Interface mutations in a minibinder designed against bacterial hypoxanthine phosphoribosyltransferase

The target is a bacterial hypoxanthine phosphoribosyltransferase.

Target sequence: MARVRLHDIEFELFITEQDVNAAVDRLAGELRKKYDGKRPLFVGVLNGAFFFAAELMKRLDIECEITFVKVASYHGTSSTGKVSDLIGLNERITDRHVVVLEDIVDTGNTIRHILDALKDHHPASVSIATLLFKPDAYKQPDIEIEHVALKIPNAFVVGSGLDHDGLGRNLPGIYQIIQNGK

Starting binder sequence: MTPQERADLQEYIGLHKQILAQFREMLADLQAAEVAGGGDPPIRRKREIIQRHVEGNERNLAEAEAQ

Predicted starting complex, target first:
Amino acid sequence: MARVRLHDIEFELFITEQDVNAAVDRLAGELRKKYDGKRPLFVGVLNGAFFFAAELMKRLDIECEITFVKVASYHGTSSTGKVSDLIGLNERITDRHVVVLEDIVDTGNTIRHILDALKDHHPASVSIATLLFKPDAYKQPDIEIEHVALKIPNAFVVGSGLDHDGLGRNLPGIYQIIQNGK
Amino acid sequence: MTPQERADLQEYIGLHKQILAQFREMLADLQAAEVAGGGDPPIRRKREIIQRHVEGNERNLAEAEAQ
Repeated sequence: MARVRLHDIEFELFITEQDVNAAVDRLAGELRKKYDGKRPLFVGVLNGAFFFAAELMKRLDIECEITFVKVASYHGTSSTGKVSDLIGLNERITDRHVVVLEDIVDTGNTIRHILDALKDHHPASVSIATLLFKPDAYKQPDIEIEHVALKIPNAFVVGSGLDHDGLGRNLPGIYQIIQNGK
Repeated sequence: MTPQERADLQEYIGLHKQILAQFREMLADLQAAEVAGGGDPPIRRKREIIQRHVEGNERNLAEAEAQ
């Protein structure tokens, strides 16, 4: 069982690189089928979504655009939900088919914030594609996570773009935290 | 612009430069694969798509830096 230590925390291999690649291959096929001819705008949420976005773009041979945004640091309790909460969103999204890319969806709070910021600009559609989804942690019953590469249990993970305090993003596959006891 | 908004923008610019560097590396790898494969059409198509992504993200970075 492969293990790594990041800072003072140990992790063990949970999902192999091969299984991650297969999941992204399948998801790319879903997106190609749904969006071919629609020139979708992919919106990658920094910092974690870059690995997933890059792997997805390697596999998509349809005409599309990709941009990246950062959620503003002091809007975590903001009631606005406006586009100003998304740094770097320069493209006109009105009447576009928008696909939000995340590395992981757990509670869905970030997704809700992003969707609220986008809705006043009247995109033609908005869907969410994520590398990892934790259904047992999900708290947004009115928002469907339509495109999921891998469903995982409610565990802390690194690898394939996900980090622990800046380390682990480039680990191939997905590693989960090793916990003593329960 | 508040000091916090400027800090957020500078963090975005830094992250975006890293992303652009990675897209440029992907482009270079695809260009090399295209030469080695004799202009194989699926590789050429991927290279053309990644090239457009590089160009679009260069524009977005320039717009952010102009703020």

All structures and binding effects described here come from computation rather than measurement.

(1) Glu11Ala, in the binder's first helix, ranks far lower than the starting design, which remains the parent. The glutamate lies against target Lys70 and forms a salt bridge with it. Alanine removes the charge and most of the side chain, and the variant cannot be placed on the target with confidence. Without a reliable model, it is unclear which property of the glutamate matters.

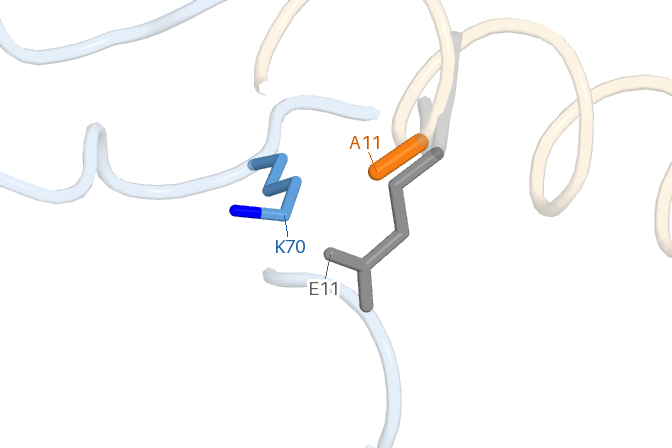
Glu11Ala beside target Lys70, with the old side chain in gray, the new one in orange and the target in blue. In every panel, a dashed line is a polar contact in that particular model; a bond that most other predictions lack is treated as absent in the text.

(2) The first-helix pair Gln4Arg and Tyr12Leu is predicted to be strongly deleterious and is not kept. In the parent, Gln4 only grazes target Ser73, whereas Tyr12 rests against target Leu46, Val69, Lys70, Ile87 and Gly88 and hydrogen-bonds to the backbone of Phe68. The variant yields no dependable complex. Loss of the tyrosine's ring and hydroxyl is the likelier cause, although this variant does not separate the two mutations.

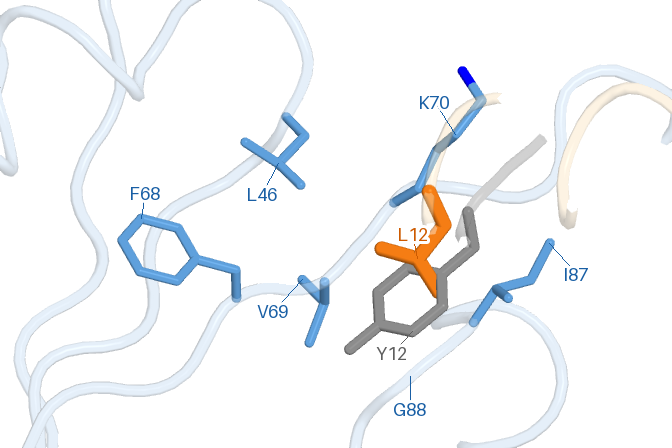
Tyr12Leu among target Leu46, Phe68, Val69, Lys70, Ile87 and Gly88.

(3) Gln22Leu ranks higher and becomes the parent. At this first-helix position glutamine touches target Phe50; leucine keeps that contact and adds Ala54, on the same target helix. Elsewhere, binder Ile49 gains a contact with target Ile62. A nonpolar side chain probably suits the surface formed by a phenyl ring and a methyl group better than a polar amide does.

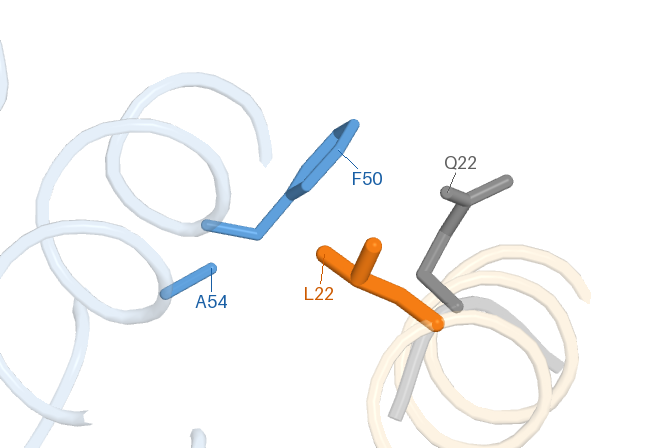
Gln22Leu next to target Phe50 and Ala54.

(4) With Ile19Lys, the design ranks far lower, so the parent stands. Ile19, in the first helix, sits against a hydrophobic cluster of target Leu46, Phe50 and Phe68. No convincing bound arrangement emerges for the lysine variant, plausibly because its charged group would have to shed water in a site that offers no compensating charge.

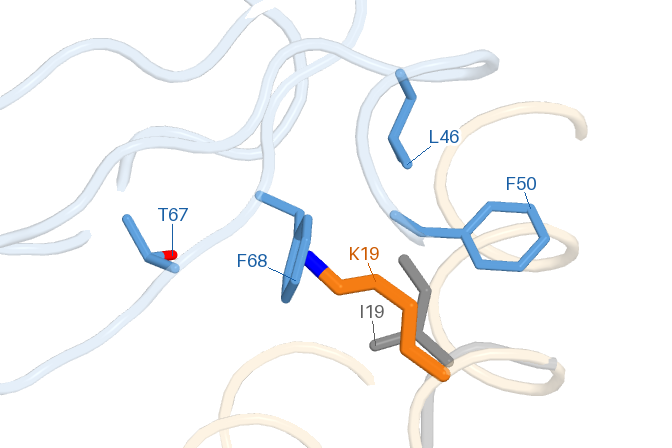
Ile19Lys overlaid on the parent's pose, with target Leu46, Phe50, Thr67 and Phe68.

(5) Ile49Leu, in the second helix, is predicted to be beneficial and is carried forward. Isoleucine touches the target loop at Asp61 and Ile62, while leucine touches only Asp61. The gains lie elsewhere: binder Lys46 now hydrogen-bonds to the backbone of target Met57 and leans on Lys58, and binder Gln4 reaches target His75. Moving the side-chain branch one carbon outward may let the helix settle more favorably against the target.

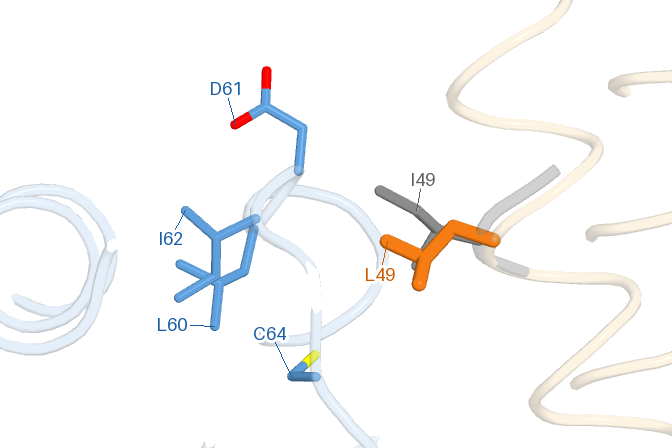
Ile49Leu with target Leu60, Asp61, Ile62 and Cys64.

(6) At the same position, Leu49Phe is predicted to be very harmful, and leucine stays. The ring contacts target Met57 and Cys64 in place of Asp61. Both binder helices lose interactions: Tyr12 its hydrogen bond to the target Phe68 backbone, Leu22 its contact with target Phe50, and Arg52 its salt bridge with target Glu63. Such scattered losses suggest that accommodating the larger side chain shifts the whole binder.

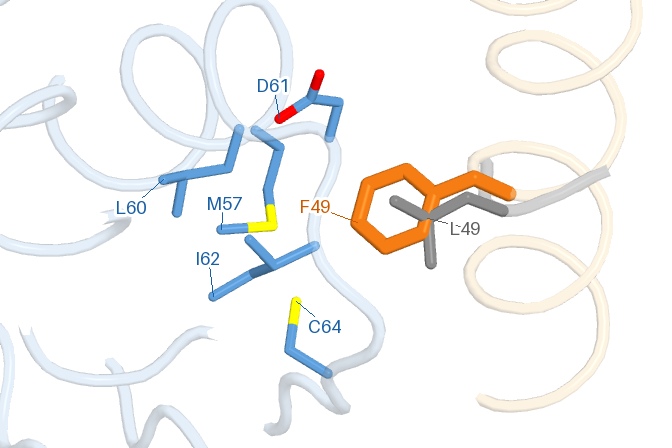
Leu49Phe with target Met57, Leu60, Asp61, Ile62 and Cys64.

(7) Tyr12His ranks far below the parent and is dropped. Histidine still meets target Lys70, Ile87 and Gly88, but it loses Leu46, Val69 and the hydrogen bond to the Phe68 backbone. Although it is both aromatic and polar, it appears too short to span the site as tyrosine does.

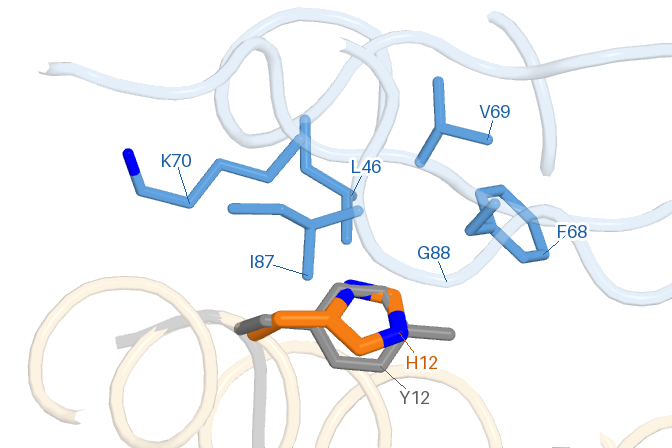
Tyr12His surrounded by target Leu46, Phe68, Val69, Lys70, Ile87 and Gly88.

(8) Glu11Asp is predicted to be neutral, leaving the parent unchanged. Aspartate keeps the negative charge on a chain one methylene shorter, and it still touches target Lys70 but no longer forms the salt bridge. That ion pair therefore seems dispensable in this parent.

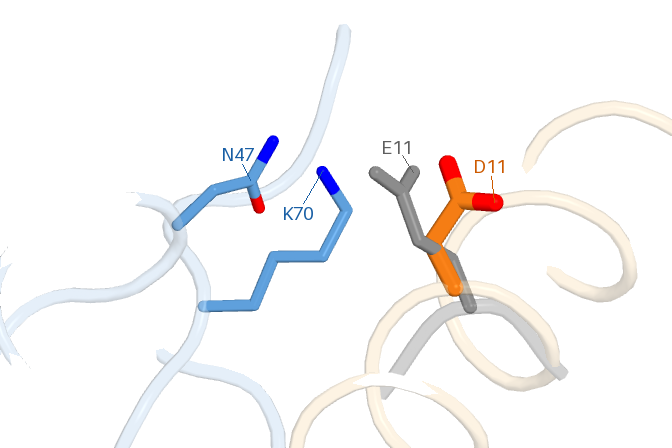
Glu11Asp near target Asn47 and Lys70.

(9) The Tyr12Thr variant ranks far lower and is set aside. It has no well-defined position on the target, so its contacts cannot be read. Threonine retains a hydroxyl, but holds it close to the helix, presumably out of reach of the target Phe68 backbone, and has no ring to lay against target Leu46 and Ile87.

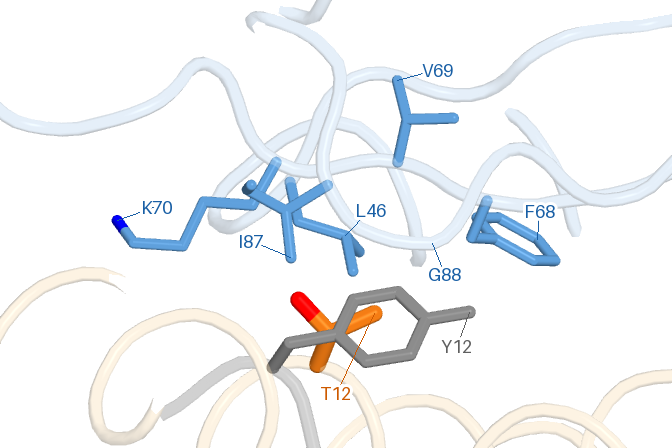
Tyr12Thr with target Leu46, Phe68, Val69, Lys70, Ile87 and Gly88.

(10) Tyr12Gly is predicted to be severely deleterious, and the parent keeps its tyrosine. Again no trustworthy complex is obtained. Glycine removes the side chain that lay between target Leu46, Lys70 and Ile87, and may also loosen the helix. Since histidine and threonine fare badly too, the simplest inference is that the site needs tyrosine's combination of reach, flat surface and terminal hydroxyl.

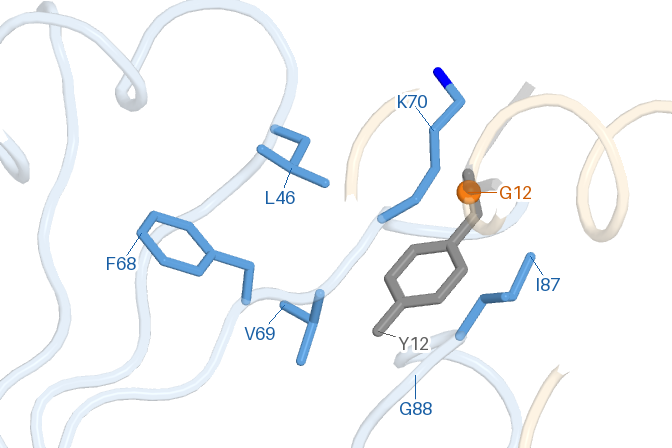
Tyr12Gly facing target Leu46, Phe68, Val69, Lys70, Ile87 and Gly88.

(11) Glu11Ser ranks about level with the parent and is not adopted. Serine stays in contact with target Lys70, but the salt bridges to that lysine from binder positions 11 and 8 both disappear, as does the contact of binder Gln4 with target His75. Charge at position 11 thus appears unnecessary here. A polar side chain may be enough, but alanine was tested in an earlier parent, and the contacts do not explain its much poorer result.

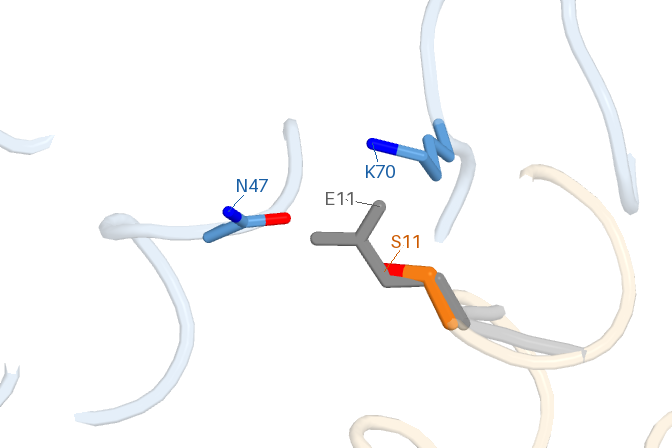
Glu11Ser beside target Asn47 and Lys70.

(12) Near the binder's N terminus, Gln4Leu is predicted to be harmless but brings no gain, so glutamine is retained. In this parent, Gln4 touches target Ser73 and His75 and hydrogen-bonds to the latter; leucine lies against Tyr74 instead. The polar and nonpolar interactions may be of similar value, or this end of the interface may contribute little.

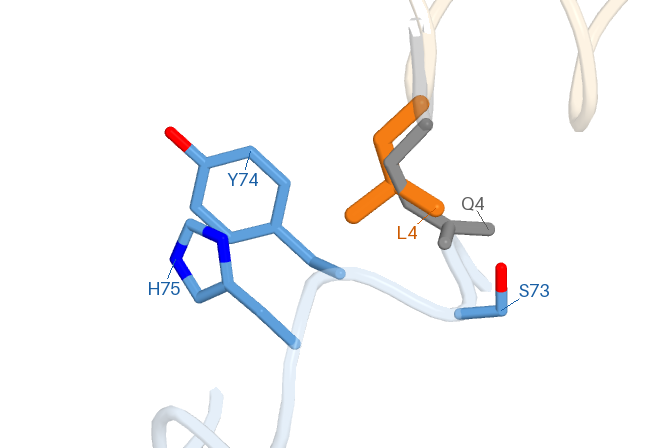
Gln4Leu alongside target Ser73, Tyr74 and His75.

(13) Glu63Ile, late in the binder's second helix, is predicted to be helpful and gives the new parent. The glutamate hydrogen-bonds to Asn90 in a target loop, and isoleucine replaces that bond with van der Waals contact to the same residue. A hydrogen bond that competes with water may be worth less than this packing, though the contacts alone do not establish the reason.

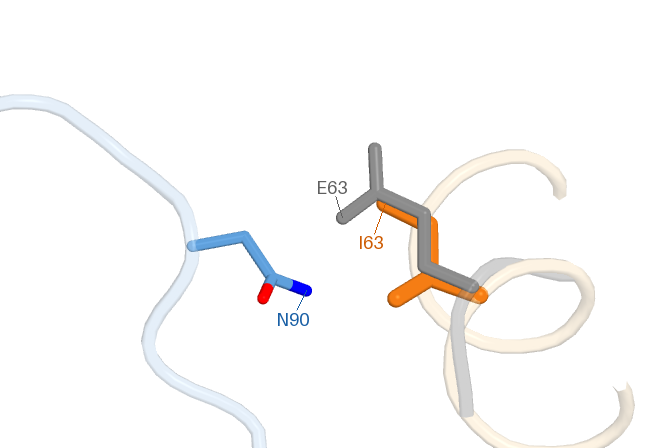
Binder mutation Glu63Ile next to target Asn90.

(14) Asp8Tyr, in the first helix, ranks lower and is not carried forward. Tyrosine preserves the contacts with target Lys70, Ala72, Ser73 and Ile87, including the hydrogen bonds to Ser73, but cannot form the salt bridge with Lys70. Binder Gln4 also parts from target Ser73, and binder Phe23 from target Ala54. Because Glu11Ser loses the same salt bridge without penalty, the ring's bulk may matter as much as the missing charge.

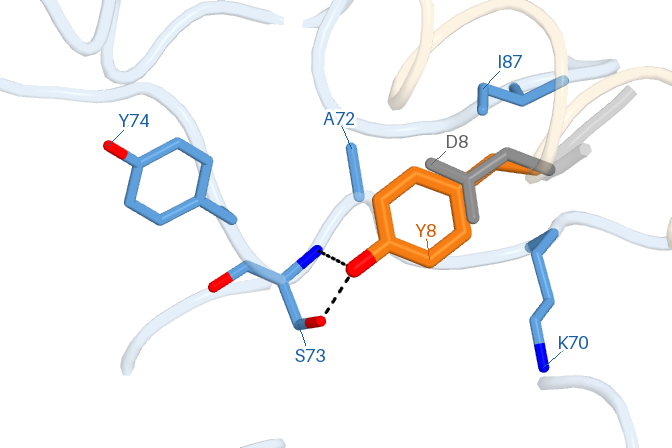
Asp8Tyr with target Lys70, Ala72, Ser73, Tyr74 and Ile87.

(15) Together, Leu9Phe and His53Arg are predicted to be highly harmful, and neither is kept. In the first helix, Phe9 rests on target Ile87, which leucine only brushed. In the second, His53 lies against target Met57, Cys64, Glu65 and Ile66; arginine keeps Met57 and Ile66 but leaves the others, hydrogen-bonding to the backbone of Met57, Leu60 and Ile62. Binder Leu49 gains target Ile62 and Glu63, while binder Lys46 loses its bond to target Met57 and its packing against Lys58, and binder Gln4 loses target Ser73. Arginine may displace Lys46 from this stretch of backbone, but neither mutation is tested alone.

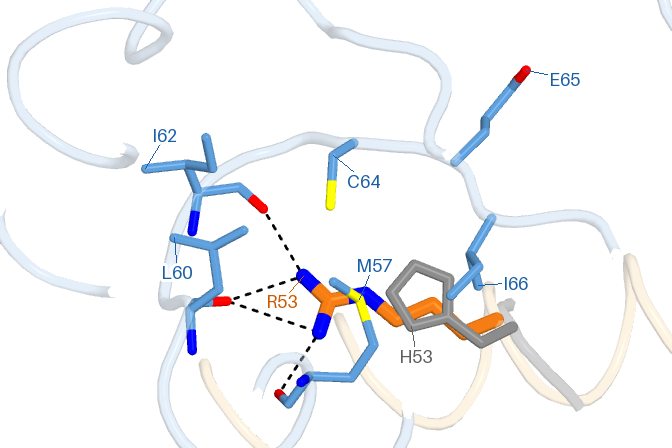
His53Arg among target Met57, Leu60, Ile62, Cys64, Glu65 and Ile66.

(16) For Leu22Phe the predicted effect is neutral, and the parent is unchanged. Leucine in this parent touches only target Phe50, whereas phenylalanine also reaches Ala54 and Lys58. However, binder Phe23 and Met26 both lose target Ala54, and binder His53 loses target Met57. The larger ring seems to gain its contacts at the expense of its neighbors.

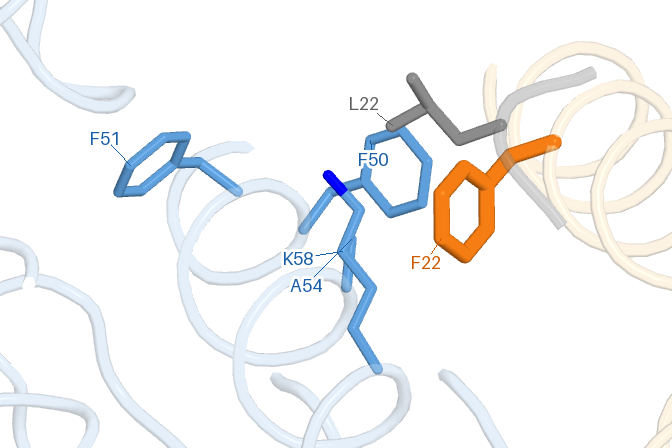
Leu22Phe with target Phe50, Phe51, Ala54 and Lys58.

(17) Leu15Val, in the first helix, ranks about the same as the parent, which is retained. Valine maintains leucine's contacts with target Leu46 and Asn47 and adds Phe50. Either aliphatic side chain apparently covers this patch adequately, and the added contact brings no evident advantage.

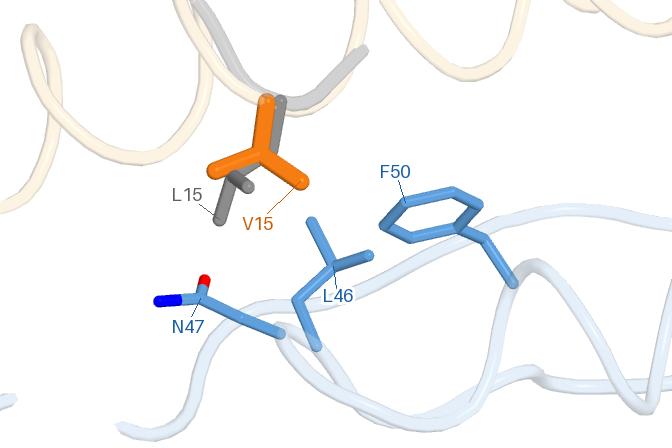
Leu15Val near target Leu46, Asn47 and Phe50.

(18) The combination of Ile19Ala and Gly56Leu ranks higher, and both mutations are kept. Ala19 still touches target Phe50 and Phe68 but gives up Leu46. In the second helix, Leu56 reaches target Glu91, where glycine made no consistent contact. Binder Gln18 gains target Phe50, binder Leu22 gains target Phe51, and binder Asn57 hydrogen-bonds to the target Ile66 backbone. In exchange, binder His16, His53 and Ile63 lose target Phe68, Met57 and Asn90, respectively. The smaller residue at 19 may let the binder reseat, and leucine favors a helix more than glycine does, but the benefit cannot be assigned to either mutation alone.

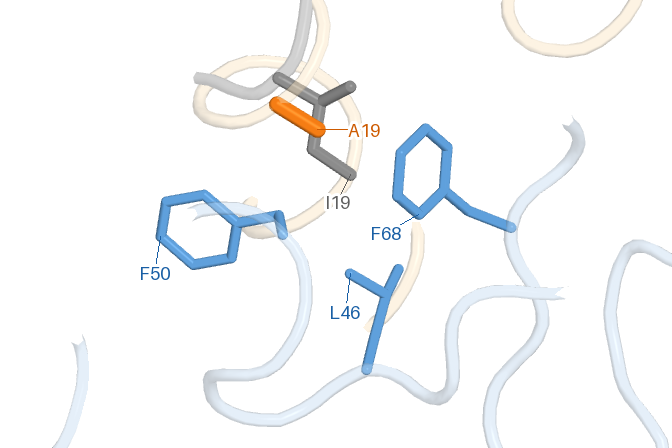
Ile19Ala with target Leu46, Phe50 and Phe68.

The best design overall is variant 18, which carries Ile19Ala, Gln22Leu, Ile49Leu, Gly56Leu and Glu63Ile. It ranks far higher than the starting design, and its interface is predicted with confidence.

Final binder sequence: MTPQERADLQEYIGLHKQALALFREMLADLQAAEVAGGGDPPIRRKRELIQRHVELNERNLAIAEAQ

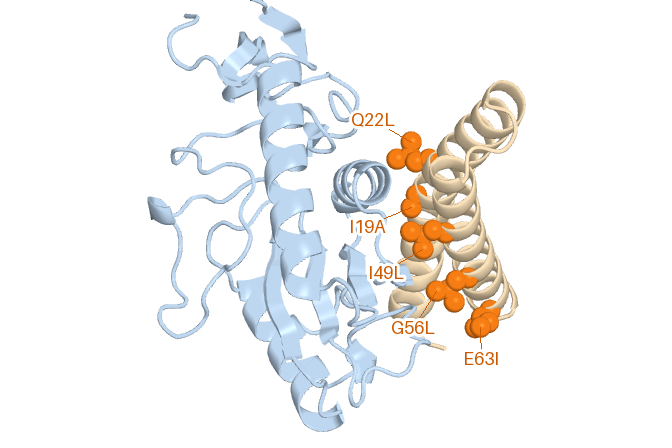
The final complex, with the target in pale blue, the binder in pale orange and the side chains that differ from the start as orange spheres.

The predictions favor, most clearly, a tyrosine at binder position 12, lying among target Leu46, Lys70 and Ile87 and bonded to the Phe68 backbone. Further along the first helix, they favor nonpolar side chains facing the target's hydrophobic surface around Leu46, Phe50, Ala54 and Phe68: leucine or valine at 15, isoleucine or alanine at 19 (the latter tested only with Leu56), and leucine or phenylalanine at 22. Binder Phe23 and Met26 extend this face but are not varied. Near target Lys70 and Ser73, aspartate is preferred to tyrosine at binder position 8, while position 11 accepts glutamate, aspartate or serine, and position 4 glutamine or leucine.

On the second helix, the predictions favor leucine at 49, isoleucine at 63 and, together with Ala19, leucine at 56. Binder His53 lies against target Cys64 to Ile66, and binder Lys46, Arg52, Asn57 and Asn60 supply polar interactions whose individual worth is untested. The changes to avoid, on these predictions, are a smaller residue at 12, lysine at 19, alanine at 11, an aromatic ring at 8 or 49, and the pairing of Phe9 with Arg53. Several of these add local contacts while disturbing others, so a side chain is best judged by its modelled effect on the whole interface.